Editing a minibinder against [ribosomal protein bS18]-alanine N-acetyltransferase

Target sequence: MIRQLSIADSAELQALEAQANSGIGLPHLRNALADANSQVIGYWQQEPLIGYAMVARLPFEAELQAIGVLPQEQGQRVGYKLLSEVVACARQWQSERLLLEVRVSNQRAIKLYRHYGFHEDGRRRNYYPAAQGGAGREDALLMSLLL

Starting binder: DEEDERLAELFMRLWDAYQRRSEAFRERMKRMAREADERGEEPPEVPYEIYEAFKDRDDDELDDEDLIIALIQLRRVFYRSPRLRRVVLEVLRR

Computed backbone of the complex, before any changes:
């Protein structure tokens, strides 16, 4: 089941993010549940919430801000289905493009986005803190999908 | 910072004005923006100059050409900059 989350789903969503570790800050995630210019989309497989995506509406554009899936559900079609719902939301908003940023090391996500039709728009050096205690910082790929 | 917030507020104001225009106007603006993208036009290097040019104009008093010019420039500035897009989101949440 896929549906938009609300404030009532906040506890379940925060529990999911603690496991999914998408990199989004919890205050930002909570604020999105109440924000008229954001949607948080949840994916349930029977009982628990197993994945979510967060998309924000901007002038002319939409931005995928987080996508998180339970580790044991990763490598399944959950991420692709969530992305399809984000795209549907952005199209309903009549957005020209769907934008995202992703760590250059996150090859699984990059492969998913390329398969979906995203193009690389650029690269921001030292955008992210280094993963898992590494020295320095990590670049971000900037990607977009023409809608 | 405060200059970024002012630019984002201007962008949001002008986008509201755009949304209130006719469908024909919005399609015309989209076509012109796409043509500007195809010509490889670069966004302004000093986005604050865009703000200074339009900060004192009322939304309802902008003619169609001025609105299109401002939005093509701001759209490209905000498209290119994840940082400025964060500022828009912060402004929206206030």

All structures and outcomes here are computed predictions, and none has been tested experimentally.

1. Q: What does F11L, in the binder's first helix, do? A: The variant ranks far lower than the starting design, which remains the parent sequence. Leu11 still lies against the target's Pro59 and Phe60, as Phe11 does, but the binder's Tyr18 loses its contact with Phe60, and its Pro82 leaves the target's Tyr127. The larger aromatic side chain may be needed to seat the helix against this hydrophobic loop.

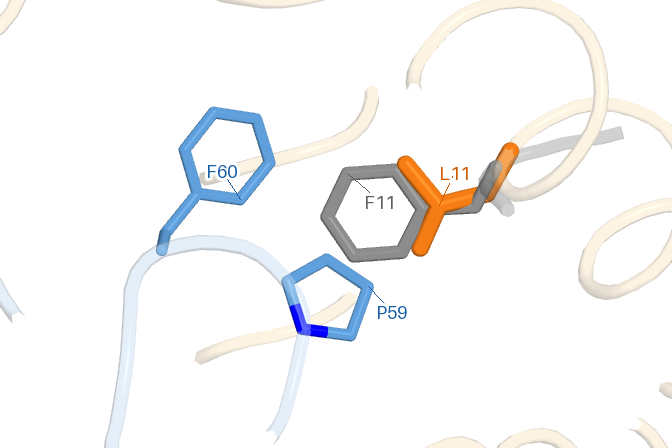
F11L beside the target's Pro59 and Phe60, with the old side chain gray, the new one orange and target residues blue. These views use one predicted model apiece and draw its polar contacts as dashes; the text counts only contacts that most of the models share.

2. Q: How does M12L, one position along, fare? A: It gives a better predicted binder and becomes the parent sequence. Both methionine and leucine rest on the target's Pro59, so the contacts do not explain the gain. Leucine may simply cover the proline ring with a less flexible side chain.

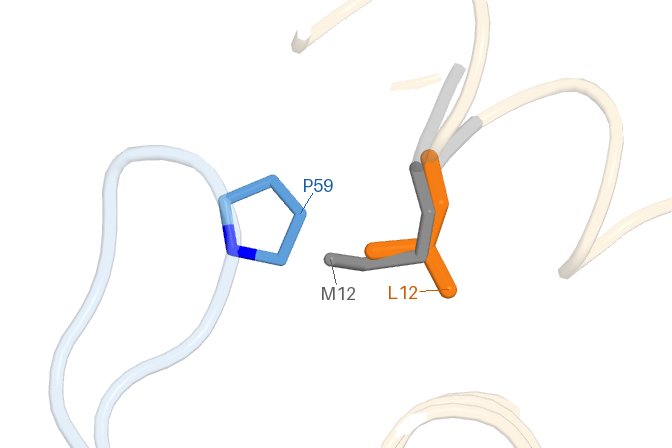
M12L next to the target's Pro59.

3. Q: What happens when L12R, K30H, P82L and L89V are made together? A: The modelled interaction gets much weaker, and the edits are dropped. The binder sits differently on the target. Arg12 gives up the contact with the target's Pro59, and Val89 only grazes the surface, whereas Leu89 lies against the target's Ala56 and Leu58. Leu82 keeps the target's Leu142 but trades Glu101 and Tyr127 for Asp121, while His30 reaches the target's Phe60 and Gln94. Lost hydrophobic packing is a plausible cause, though no single edit can be blamed.

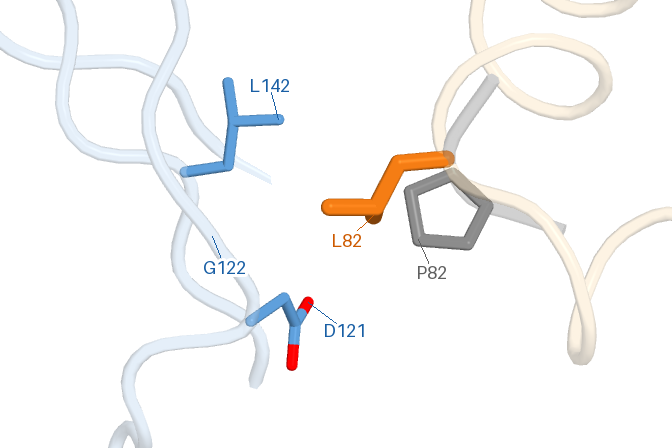
P82L with the target's Asp121, Gly122 and Leu142, the old binder laid onto the new pose.

4. Q: What about F11Y, W15I and Y18D in helix 1, with E90H in helix 5? A: This set ranks lower, so the parent sequence stands. Ile15 still meets the target's Pro59 and Phe60, but Tyr11 keeps only Phe60, and Asp18 makes no lasting contact. The binder's Leu12 and Leu71 also come away from this loop, while its Arg93 gains the target's Asp35 and Ser38. Position 90 has no stable partner before or after. The more polar helix face probably covers the hydrophobic loop less well.

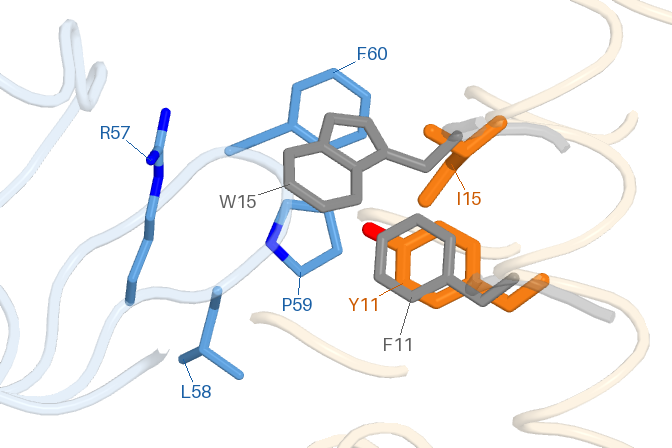
W15I and F11Y beside the target's Arg57, Leu58, Pro59 and Phe60.

5. Q: How does the binder respond to W15Y, Y79D, R85I and R86L? A: The combination is predicted to be severely damaging and is discarded. In the parent sequence, Trp15 covers the target's Pro59 and Phe60, and Tyr79 lies on its Arg97 and Leu99 with a hydrogen bond to Asp121. Arg85 forms salt bridges with the target's Glu63 and Glu101, and Arg86 hydrogen bonds to its Tyr127. The variant cannot be placed reliably on the target. Removing two positive charges and adding a negative one probably suits the acidic patch poorly, but the four effects cannot be separated.

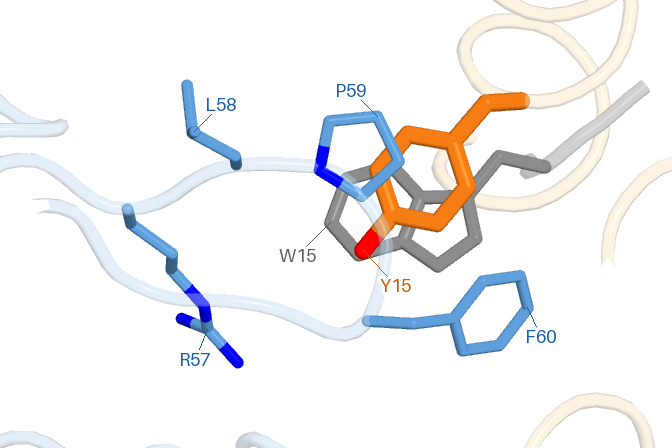
W15Y with the target's Arg57, Leu58, Pro59 and Phe60.

6. Q: What does R85M do by itself? A: It makes a far poorer predicted binder and is not kept. From helix 5, Arg85 lies across the target's Leu58 and Leu99 and pairs its charged tip with Glu63 and Glu101, all on the target's strands. With methionine, no dependable binding position emerges. Methionine can imitate arginine's hydrocarbon stem but not its charge, which suggests that the salt bridges anchor the binder.

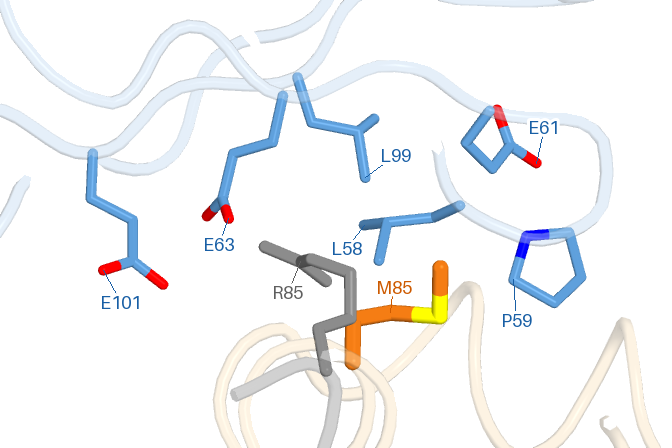
R85M among the target's Leu58, Glu63, Leu99, Glu101 and their neighbours.

7. Q: What follows from combining L71V, R85G, L89A and L92I? A: These edits are predicted to be strongly deleterious, and the parent sequence is unchanged. Again the binder's placement is uncertain. Beyond removing the Arg85 side chain, the set shortens Leu71, which touches the target's Phe60, and Leu89, which touches its Ala56 and Leu58. It also reshapes Leu92 beside the target's Asn37. Given trial 6, losing Arg85 could be enough, and glycine may also loosen the helix.

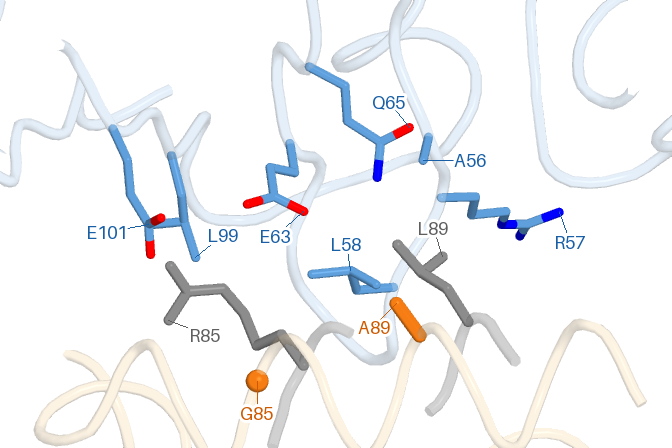
R85G and L89A with target residues including Ala56, Leu58, Glu63 and Glu101.

8. Q: What is the effect of W15F in helix 1? A: The modelled interaction gets stronger, and W15F joins M12L in the parent sequence. Phe15 keeps tryptophan's contacts with the target's Pro59 and Phe60. In helix 4, Arg75 gains a salt bridge to the target's Glu61, and Tyr79 now presses against the target's Asp121. The smaller ring may let the binder settle more snugly while preserving aromatic packing on the loop.

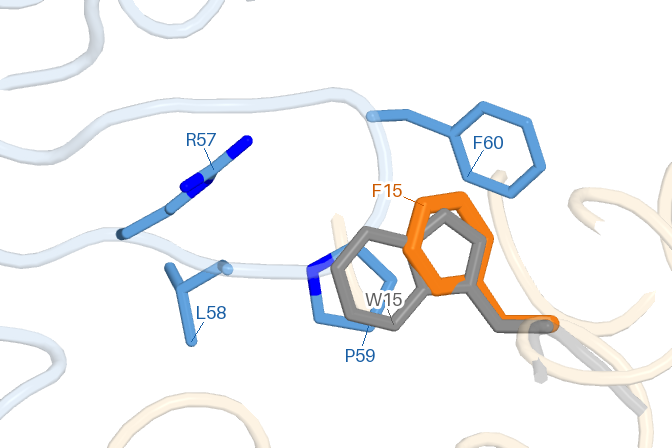
W15F beside the target's Arg57, Leu58, Pro59 and Phe60.

9. Q: Does R34K, in helix 2, change anything? A: It is predicted to be neutral and is not carried forward. Neither side chain makes a lasting contact with the target, and the positive charge is conserved. The binder's Tyr79 loses its packing against the target's Asp121, apparently at little cost.

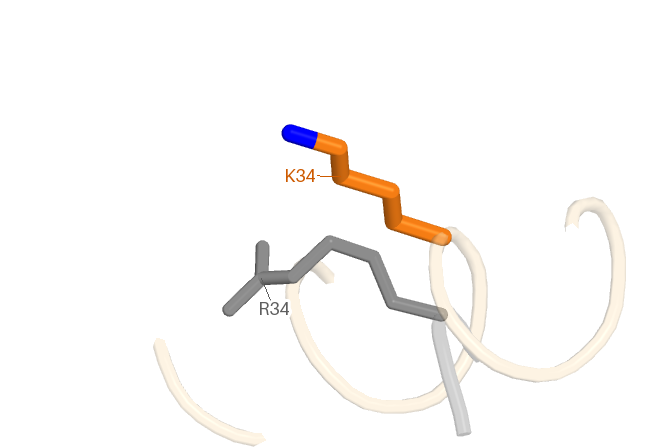
R34K, with no target residue near enough to be drawn.

10. Q: How does Y18L, in helix 1, turn out? A: It ranks far below the parent sequence and is rejected. Tyr18 rests against the target's Phe60, whereas the leucine variant has no well-defined position on the target. Hydrophobicity alone seems insufficient here, and the shorter, branched leucine may lack the reach or shape to meet that ring.

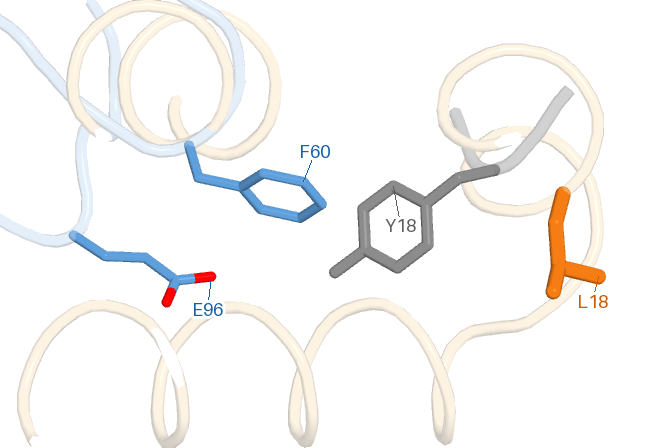
Y18L with the target's Phe60 and Glu96, the variant laid onto the earlier design's pose.

11. Q: What comes of Y18F, M32R, P82R and L92R together? A: The set is predicted to be tolerated, ranking about level with the parent sequence, which stays. Phe18 maintains the contact with the target's Phe60, suggesting that tyrosine's hydroxyl is dispensable, and Arg32 finds no steady partner. Arg82 adds a salt bridge to the target's Glu101 and hydrogen bonds to Tyr127 and Tyr128. Arg92 meets the target's Asn37 and the backbone of Arg57, while the binder's Arg93 loses its salt bridge to the target's Asp35. The new polar contacts bring no net gain, perhaps because they must displace water and restrain flexible side chains.

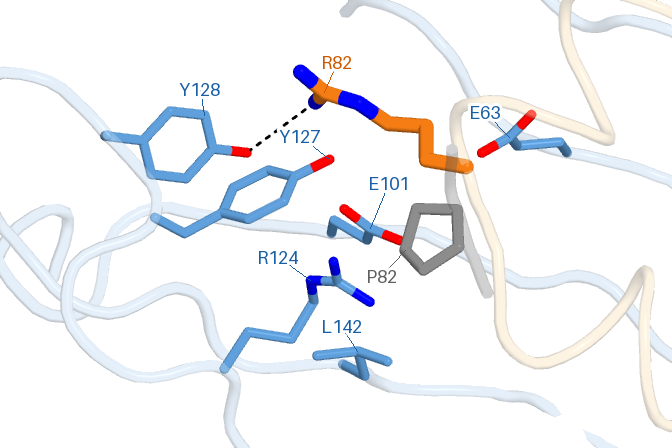
P82R with target residues including Glu101, Tyr127 and Tyr128.

12. Q: What does Y79Q do in helix 4? A: The modelled interaction is about as strong as before, and the edit is not adopted. Gln79 still lies against the target's Arg97 and Leu99 but lacks tyrosine's packing and hydrogen bond with Asp121. The binder's Asp37 gains a salt bridge to the target's Arg97, while its Arg75 loses one to the target's Glu96. An aromatic ring therefore appears optional at position 79.

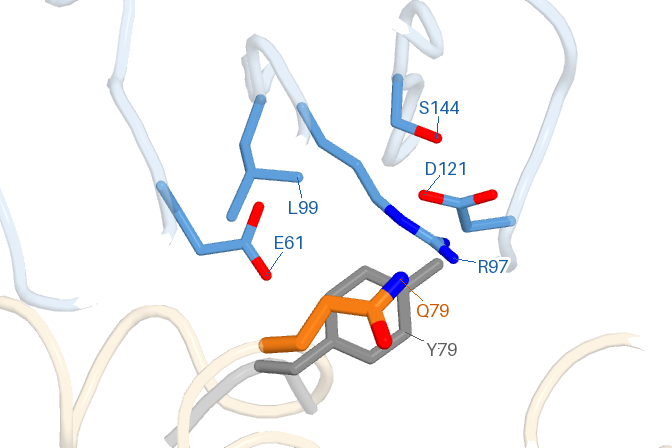
Y79Q near the target's Arg97, Leu99 and Asp121.

13. Q: And R93Q, near the end of helix 5? A: The variant ranks about the same, so the parent sequence keeps Arg93. A salt bridge to the target's Asp35 becomes a hydrogen bond to the same residue. A neutral polar partner seems to serve this aspartate about as well as a charged one.

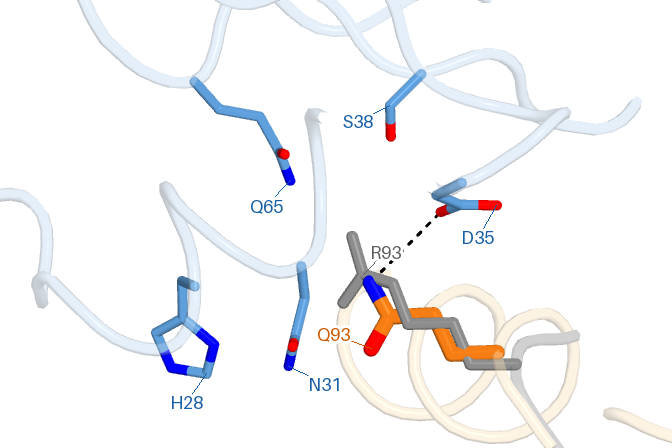
R93Q with target residues including Asp35, Ser38 and Gln65.

14. Q: How do V46D, Y79R, V88L and E90R perform as a group? A: They are predicted to be beneficial, and all four enter the parent sequence. Arg79 gives up the target's Leu99 and Asp121 for salt bridges with Glu61 and Glu96, while staying against the target's Arg97 despite their like charges. Leu88 keeps valine's contact with the target's Leu58 and extends to Pro59. Positions 46, in a loop, and 90 make no lasting target contact before or after. Elsewhere, the binder's Arg86 gains salt bridges to the target's Glu63 and Glu101, and its Pro82 gains Leu142. The binder's Arg75 loses both its pairing with Glu61 and its closeness to Arg97, and its Leu89 leaves the target's Ala56. Better charge matching and wider hydrophobic coverage may both help, but no edit is tested alone.

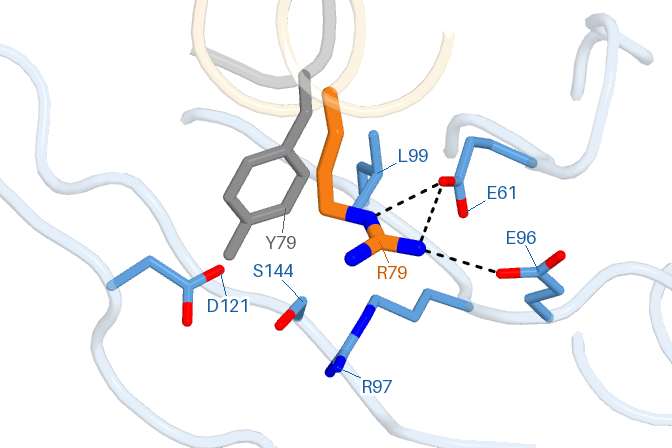
Y79R with target residues including Glu61, Glu96 and Arg97.

15. Q: What happens with Y18M? A: It is an equally good predicted binder, or nearly so, and the parent sequence is retained. Met18 touches the target's Phe60, as tyrosine does. The binder's Asp37 gains a salt bridge to the target's Arg97, and its Arg93 adds packing against Asp35 of the target. Long, unbranched methionine may reach where leucine cannot, although the parent sequence has changed since trial 10 and could be more forgiving.

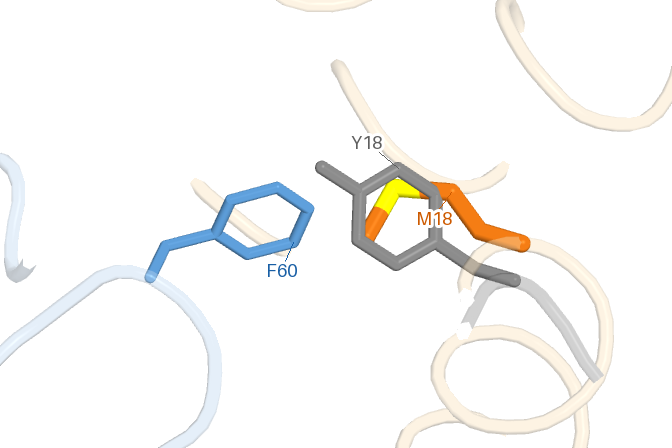
Y18M beside the target's Phe60.

The best design overall comes from trial 14. It carries M12L, W15F, V46D, Y79R, V88L and E90R, ranks far higher than the start and has a confidently predicted interface.

Final binder: DEEDERLAELFLRLFDAYQRRSEAFRERMKRMAREADERGEEPPEDPYEIYEAFKDRDDDELDDEDLIIALIQLRRVFRRSPRLRRVLLRVLRR

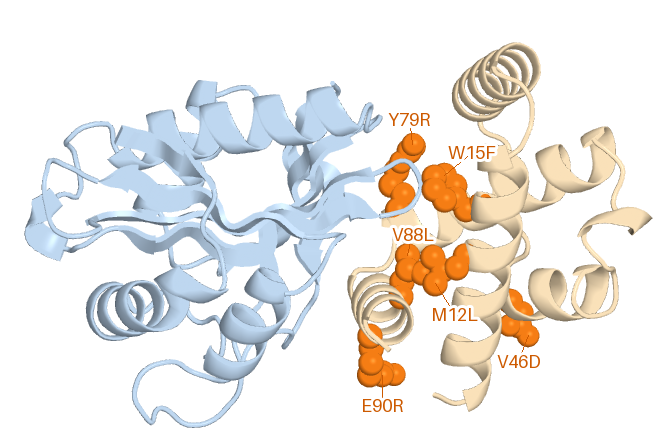
The whole final complex, with the target pale blue, the binder pale orange and side chains that differ from the start as orange spheres.

Against this target, the predictions favor a hydrophobic cradle for the Pro59 and Phe60 loop, formed by binder positions 11, 12, 15, 18, 29 and 71. They prefer phenylalanine to leucine at 11, leucine to methionine at 12, and phenylalanine to tryptophan at 15. Position 18 appears to need an aromatic or long hydrophobic side chain. Leucines at 88 and 89 continue this surface over the target's Leu58.

The predictions also favor positive charge facing the target's glutamates. The clearest case is the binder's Arg85, which pairs with Glu63 and Glu101 alongside Arg86, while binder arginines 75 and 79 serve the Glu61 and Glu96 patch. Positions 79 and 93 tolerate glutamine, and extra polar contacts do not necessarily help. The changes to avoid are removing Arg85, placing leucine at 11 or 18 and, on the weaker evidence of combined edits, putting charges at 12 or 18 or shortening the leucines at 71 and 89.